Designing a nanobody against a bacterial globin

The target is a bacterial globin, or possibly one domain of it. Its site is a largely helical surface where a hydrophobic patch lies among charged residues, beside an acidic loop.

Target sequence: MTLPKAQYGQGDATYQAAGKFEGILKLVVAFYGYMDTLPEAQHIRAMHPKDLELSIDKLACFLSGWMGGPRLYREKYGVIAIPSAHSHLNIGSAERDAWLMCMEKALADQDYSTDLQGYLLKQLAVPAERCRNLD

Starting nanobody: EVQLVESGGGVVQPGGSLRLSCAASGFPISEGAMYWYRQAAGIERELIAAISTSGVTYYVDSVKGRFTISRDNSENTMYLQMNSLRAEDTGLYYCATALREDGEPLKEYWGQGTLVTVSS

Here is the predicted structure of the unmutated complex.
Amino acid sequence: MTLPKAQYGQGDATYQAAGKFEGILKLVVAFYGYMDTLPEAQHIRAMHPKDLELSIDKLACFLSGWMGGPRLYREKYGVIAIPSAHSHLNIGSAERDAWLMCMEKALADQDYSTDLQGYLLKQLAVPAERCRNLD
Amino acid sequence: EVQLVESGGGVVQPGGSLRLSCAASGFPISEGAMYWYRQAAGIERELIAAISTSGVTYYVDSVKGRFTISRDNSENTMYLQMNSLRAEDTGLYYCATALREDGEPLKEYWGQGTLVTVSS
């Protein structure tokens, strides 16, 4: 039986594999924990408010819908235009890479298979690159 | 040996306060994200609060503004300050973490739970 690989990205399969909203919350809390501490992430951290609770809730709600689960960001915060919402920020290659480094480390902290970690990191690189507006 | 031991549960009237403690041993609590869960009778455990290794906190909407998670690295203890308690806050409260040792699978650790009863 060789069916599992087609599963991610179909229906809510990714959402279920990530542990639903609770699992996504744990991922996002770890992610922002790394953003607070990694030297590479200092600039992207400075772009966020001092209190990260709203940022955590927004990203977790976004990821829920992005993974095929409930569209919580749209329900709670409205329509997303990720590239234009970031057009006023100075986001270069270093900032994109720092964002992805934080996510890679956070993914490794979860009870996720290496296949899920790789899938998520690869797929998240797309919106991360779309926010880049400098070298 | 990794252990988590909760304490501070009890009976309190609506509107009251309790402070739960989660004493950790066998690892420094600064090295892992830590969580509070609660379980009402007949319901699956739910995550209610989290604190990252750097001290970043998150709360689910049902407890936000009423509960505060914190930790004291020198006493290796996490806390949950619960204010403005309501009847629906009644349940077993667990602390938890997940840790990975070199070359080992990720392992979850749970305390025994401490009972909070909010009743008139």

Numbering runs sequentially along each chain, with no antibody scheme. All structures and effects on binding here come from computation, not experiment. Each step edits the current lead, initially the starting nanobody, and edits carry forward only where stated.

1. Were the binder to carry S52V+R100K+L106W, how would it fare against the current lead? Prediction: likely far worse. In the lead, S52 rests on target V29, R100 hydrogen-bonds to the target's A108 backbone, and L106 lies against target Q110 and D111. The variant has no reliable pose, and no single edit can be blamed.

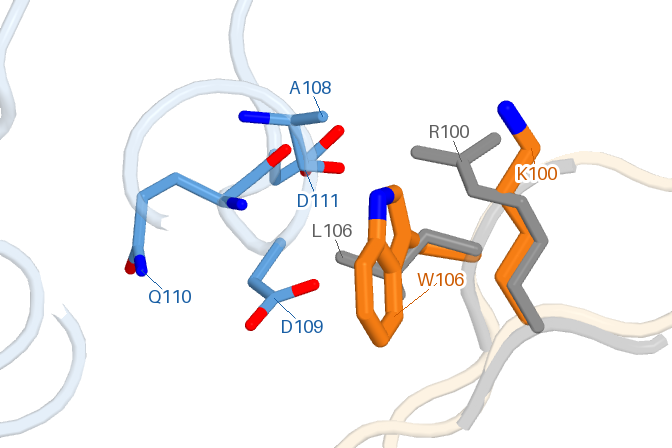
L106W and R100K overlaid on the earlier pose near target A108 to D111, with old side chains gray, new ones orange and target residues blue. Only one of the repeated predictions is pictured each time, with dashes for its possible hydrogen bonds; the description keeps to bonds found in a majority of the models.

2. Consider Y35S+Y58I. Does it raise, lower or preserve binding? Prediction: lowers it sharply. The lead's Y35 leans on target K26, while Y58 covers target L25, I56 and D57 and hydrogen-bonds to D57. Removing both rings plausibly costs too much contact, though the variant cannot be placed with confidence.

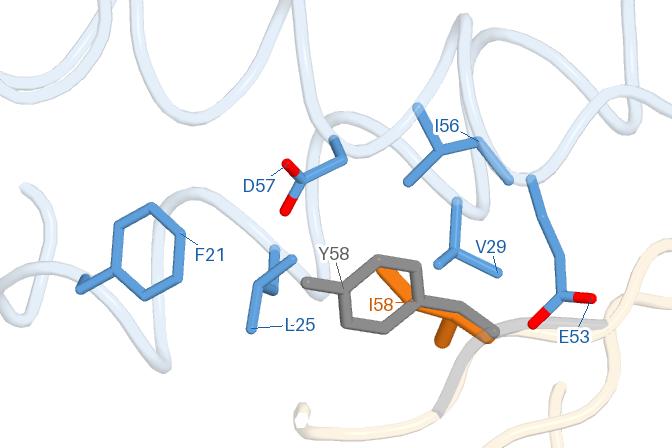
Y58I overlaid on the earlier pose, near target L25, I56 and D57.

3. Is Y58H+E108F an improvement over the current lead? Prediction: no, it is a large setback. Histidine may be too short to replace Y58's bond to target D57, and phenylalanine removes an acid that grazes target K26. Without a dependable pose, both explanations remain guesses.

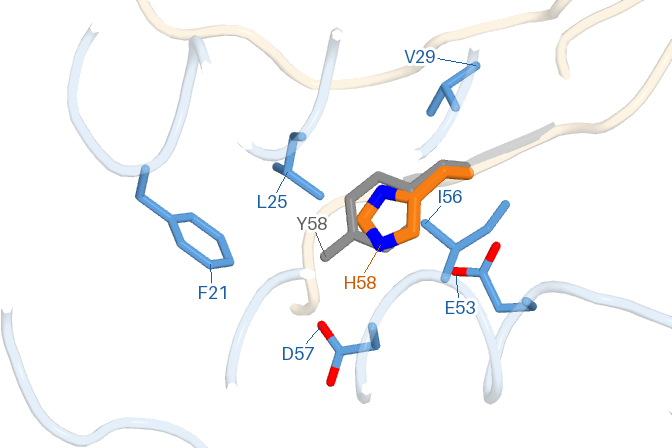
Y58H with target L25, I56 and D57.

4. How would a binder carrying T57K fare? Prediction: likely better, so T57K joins the lead. Both side chains at this CDR2 position only brush target E53 and I56, while packing against target D36 passes from binder S54 to V56. A positive charge may suit this acidic neighbourhood even without a salt bridge.

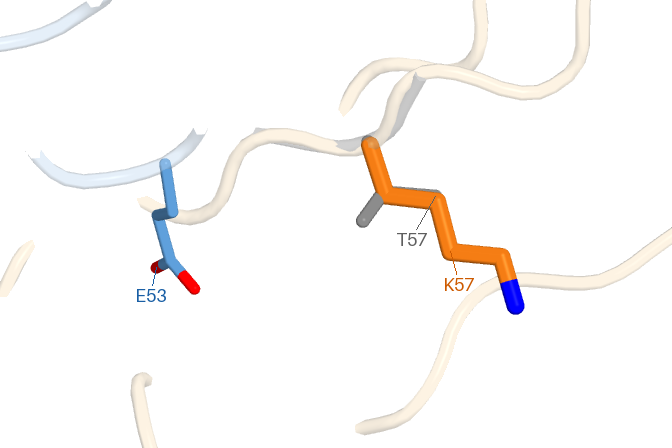
T57K beside target E53.

5. What does Y35W+S52D+L106F do to binding? Prediction: lowers it greatly. No trustworthy pose emerges. Larger rings may crowd target K26 and the Q110 and D111 loop, where binder Y35 and L106 sit, and aspartate would bring charge close to the target's nonpolar V29.

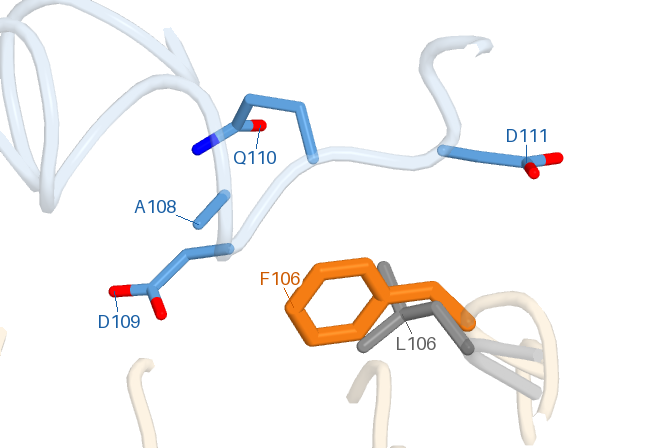
L106F overlaid on the earlier pose, near target A108 to D111.

6. Does V56Y+Y59K improve on the current lead? Prediction: no, it falls far behind. In the lead's CDR2, V56 nestles among target Y32, D36 and L52, and Y59 meets target E53. Tyrosine may overfill valine's space, but the pose is uncertain and Y59K could also contribute.

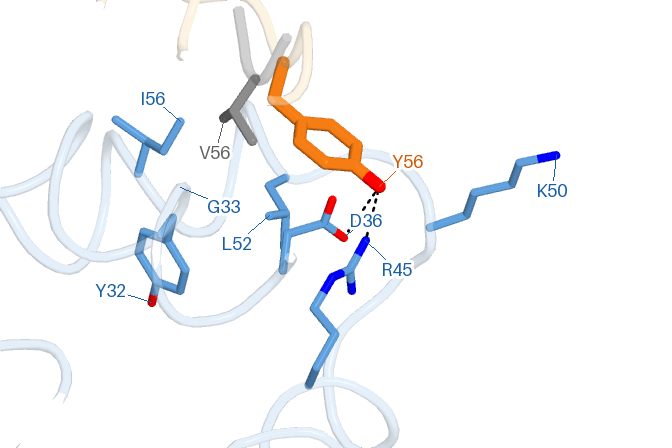
V56Y among target Y32, D36 and L52.

7. Were the binder to carry A33N+D102G, how would it compare? Prediction: likely better, and both edits are kept. Neither original residue holds a steady contact. The new N33 in CDR1 just reaches target A30, and G102 in CDR3 stays clear, so the contacts do little to explain the gain.

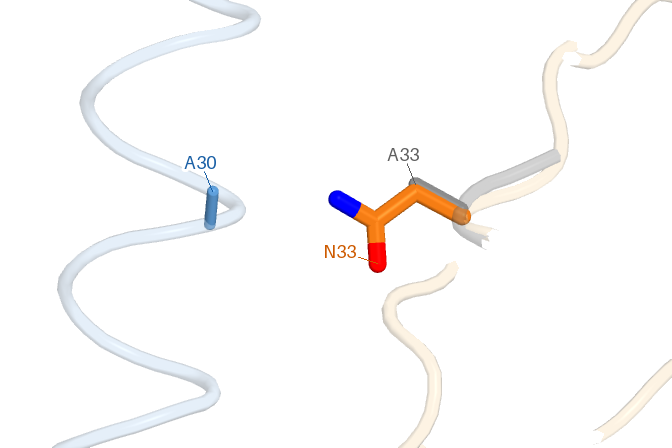
A33N beside target A30.

8. Consider V56Y+L106N. How does binding respond? Prediction: it drops steeply. Tyrosine again replaces the valine facing target Y32, D36 and L52, and asparagine replaces the leucine on target Q110 and D111. Neither V56Y variant docks convincingly, which casts suspicion on the ring without isolating it.

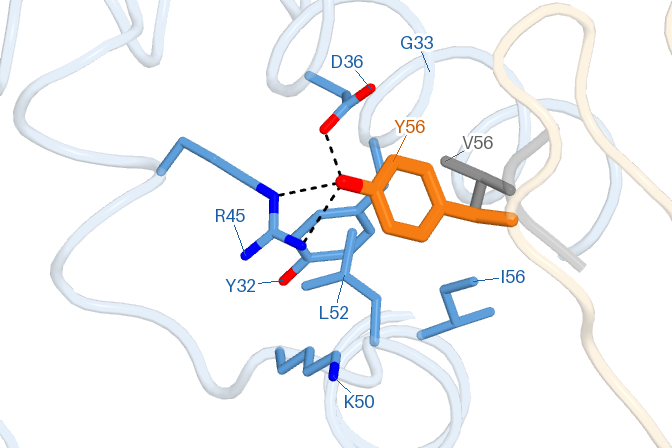
V56Y with target Y32, D36, L52 and I56.

9. Is E31R+S52A+L106R an improvement? Prediction: no, it is on par. Binder position 31 stays out of contact, and A52 skims target V29 and G33 as serine does. R106 trades contact with target D111 for packing and a backbone hydrogen bond at target D109. Its nearness to the target's positive K26, and binder V56's lost contact with target Y32, may offset that gain.

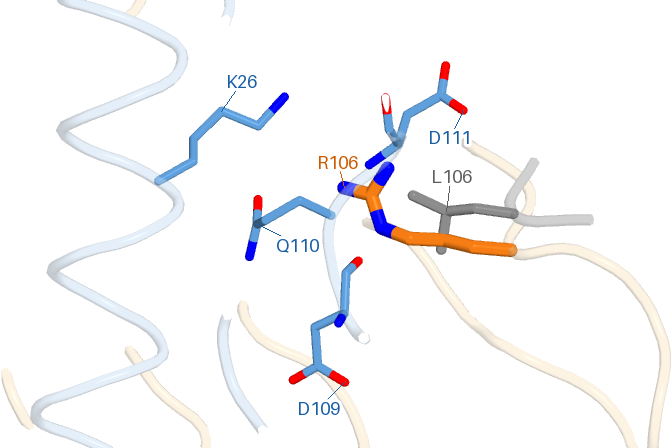
L106R with target K26, D109, Q110 and D111.

10. How would the binder fare with S52T+V56K+R100W? Prediction: likely far worse. Lysine puts a long, charged chain where valine fits against target Y32 and L52, tryptophan replaces the arginine bonded to target A108, and threonine adds bulk near target V29. Any could matter, as the pose is unresolved.

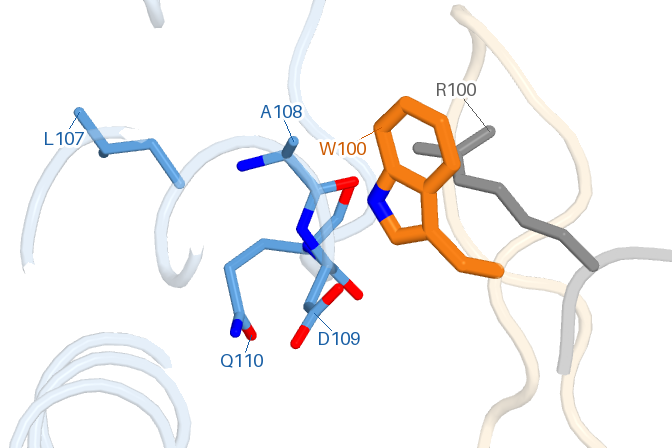
R100W overlaid on the earlier pose, near target L107 to Q110.

11. Does S52A+E101V raise, lower or preserve binding? Prediction: preserves it. A52 keeps a light touch on target V29 and G33, suggesting that the serine hydroxyl is dispensable, and binder position 101 remains unengaged. Binder S54 loses its hydrogen bond to target D36 but settles against target G33.

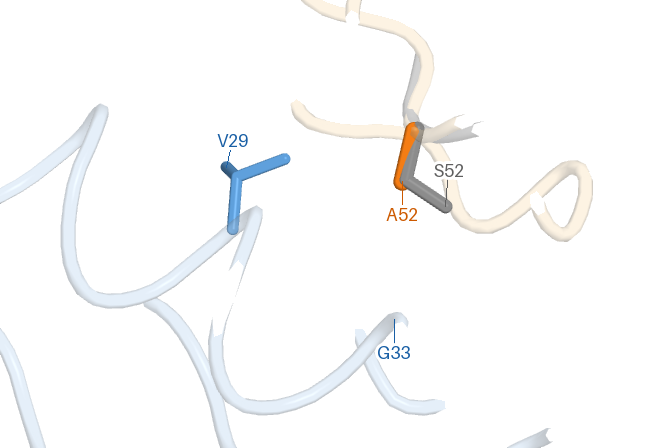
S52A beside target V29 and G33.

12. Is Y35W+S52Y+L106K better than the current lead? Prediction: no, it is much worse. No credible pose is found. Larger rings may not fit against target K26 and V29, and their effect cannot be separated from that of lysine replacing leucine at the target loop.

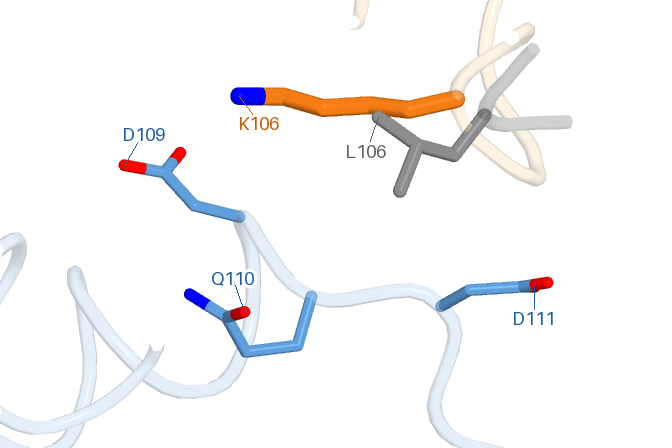
L106K near target D109, Q110 and D111.

13. Were the binder to carry E108T alone, how would it fare? Prediction: likely on par. The CDR3 glutamate only grazes target K26 and threonine makes no lasting contact, so little appears to be lost or gained.

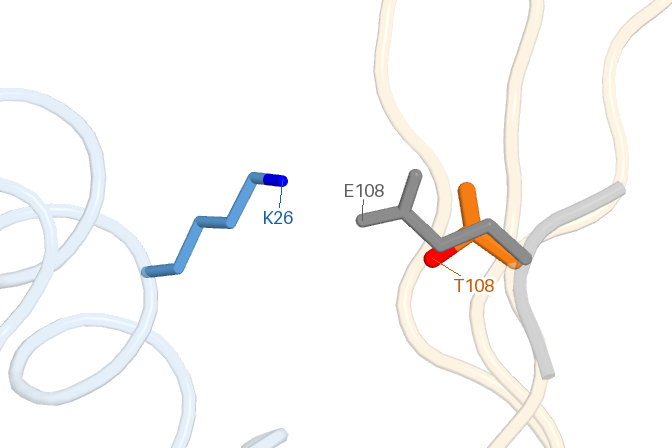
E108T near target K26.

14. Consider Y58I+E108D. What happens to binding? Prediction: it falls sharply. I58 keeps contact with target L25 and I56 and adds V29, but loses the hydrogen bond to target D57, which now lies near the binder's like-charged D61. D108 leaves target K26. Since losing that touch is tolerated in step 13, the missing tyrosine is the likelier cause.

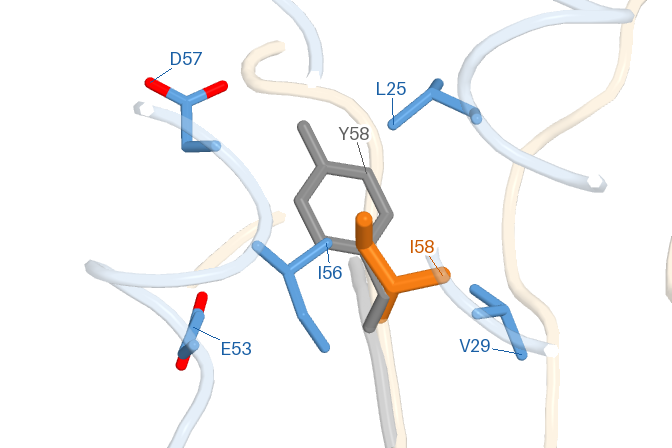
Y58I with target L25, V29, I56 and D57.

15. Is Y35L+V56M an improvement? Prediction: no, it is a long way backward. L35 scarcely reaches target K26, on which tyrosine rests, and M56 exchanges target D36 for I56. Binder A50 loses target V29 and binder L106 loses target Q110 and D111. A new salt bridge from binder R100 to target D109 apparently cannot make up for the lost packing.

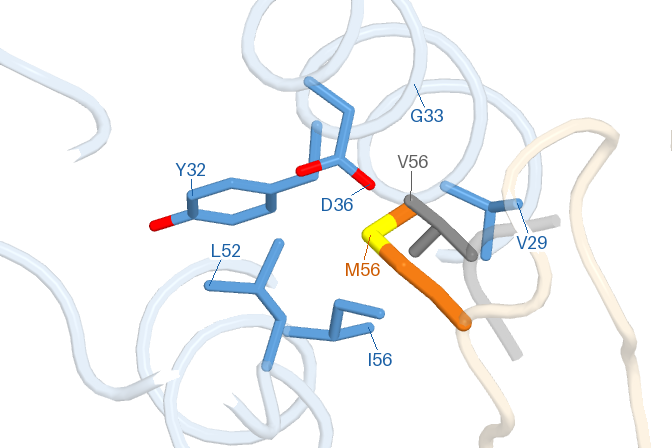
V56M among target Y32, D36, L52 and I56.

16. How would a binder with S30G+L106R compare? Prediction: likely about the same. Binder position 30 has no steady contact either way. R106 gives up leucine's packing on target Q110 and D111 for packing, a salt bridge and a backbone hydrogen bond at target D109, seemingly an even trade.

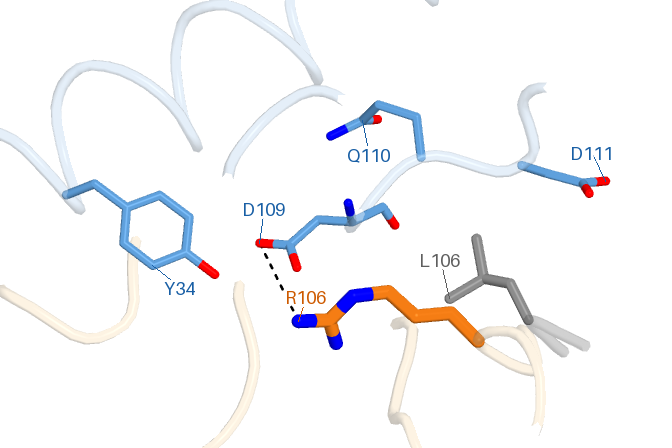
L106R near target D109, Q110 and D111.

17. Consider A98I+L106K+E108T. Does it raise, lower or preserve binding? Prediction: raises it, and all three edits are kept. I98 reaches target K26 and D111, where alanine has no steady contact. K106 moves from target Q110 and D111 to a salt bridge with D109, and takes over binder R100's hydrogen bond to the target's A108 backbone. T108 hydrogen-bonds to target D111, while binder Y58 and Y59 gain contacts with target E53. Since E108T alone is neutral, the gain probably needs one or both of the other edits.

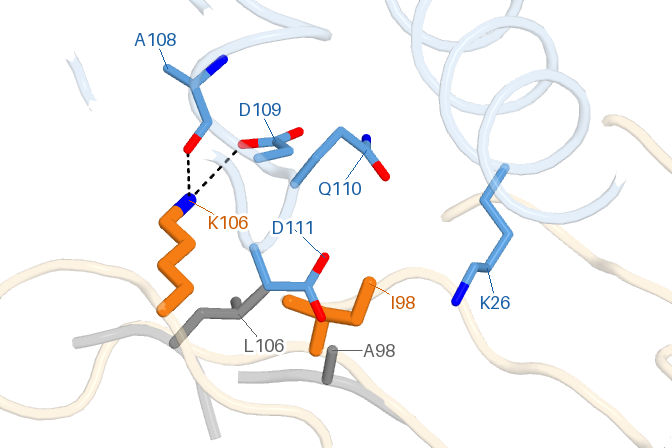
L106K and A98I with target K26, A108, D109 and D111.

The best design carries A33N+T57K+A98I+D102G+L106K+E108T and is predicted to bind far better than the start, with a confidently modelled interface.

Final nanobody: EVQLVESGGGVVQPGGSLRLSCAASGFPISEGNMYWYRQAAGIERELIAAISTSGVKYYVDSVKGRFTISRDNSENTMYLQMNSLRAEDTGLYYCATILREGGEPKKTYWGQGTLVTVSS

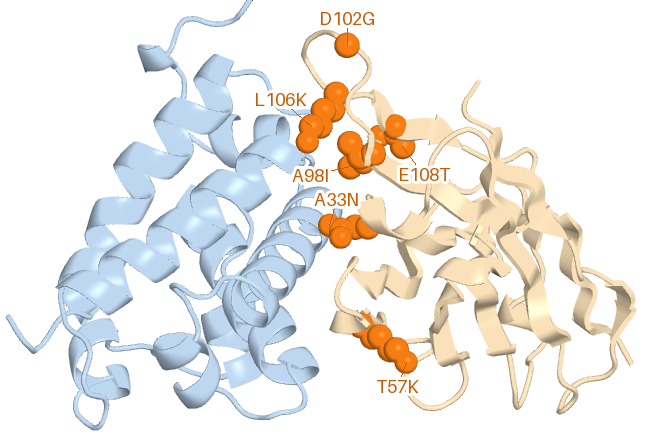
The final complex, with the target pale blue, the binder pale orange and side chains changed from the start as orange spheres.

The predictions favor a binder that keeps Y35 against target K26, compact V56 among target Y32, D36 and L52, and Y58 spanning target L25 and I56 to hydrogen-bond with D57. Around these, binder Y37 and L47 meet target E22, A50 rests on target V29, and S54 bonds to target D36. Binder D61 and K64 form salt bridges with target K76 and E53, respectively. None of these supporting positions is tested by an edit.

At the acidic loop, the predictions favor hydrophobic I98, positive K106 and hydrogen-bonding T108 as a set. They also favor K57 near target E53 and, for unclear reasons, N33 with G102. They argue against replacing binder Y35 or Y58, enlarging V56, or putting anything bigger than serine at binder position 52, although each of these warnings rests on edits made in combination.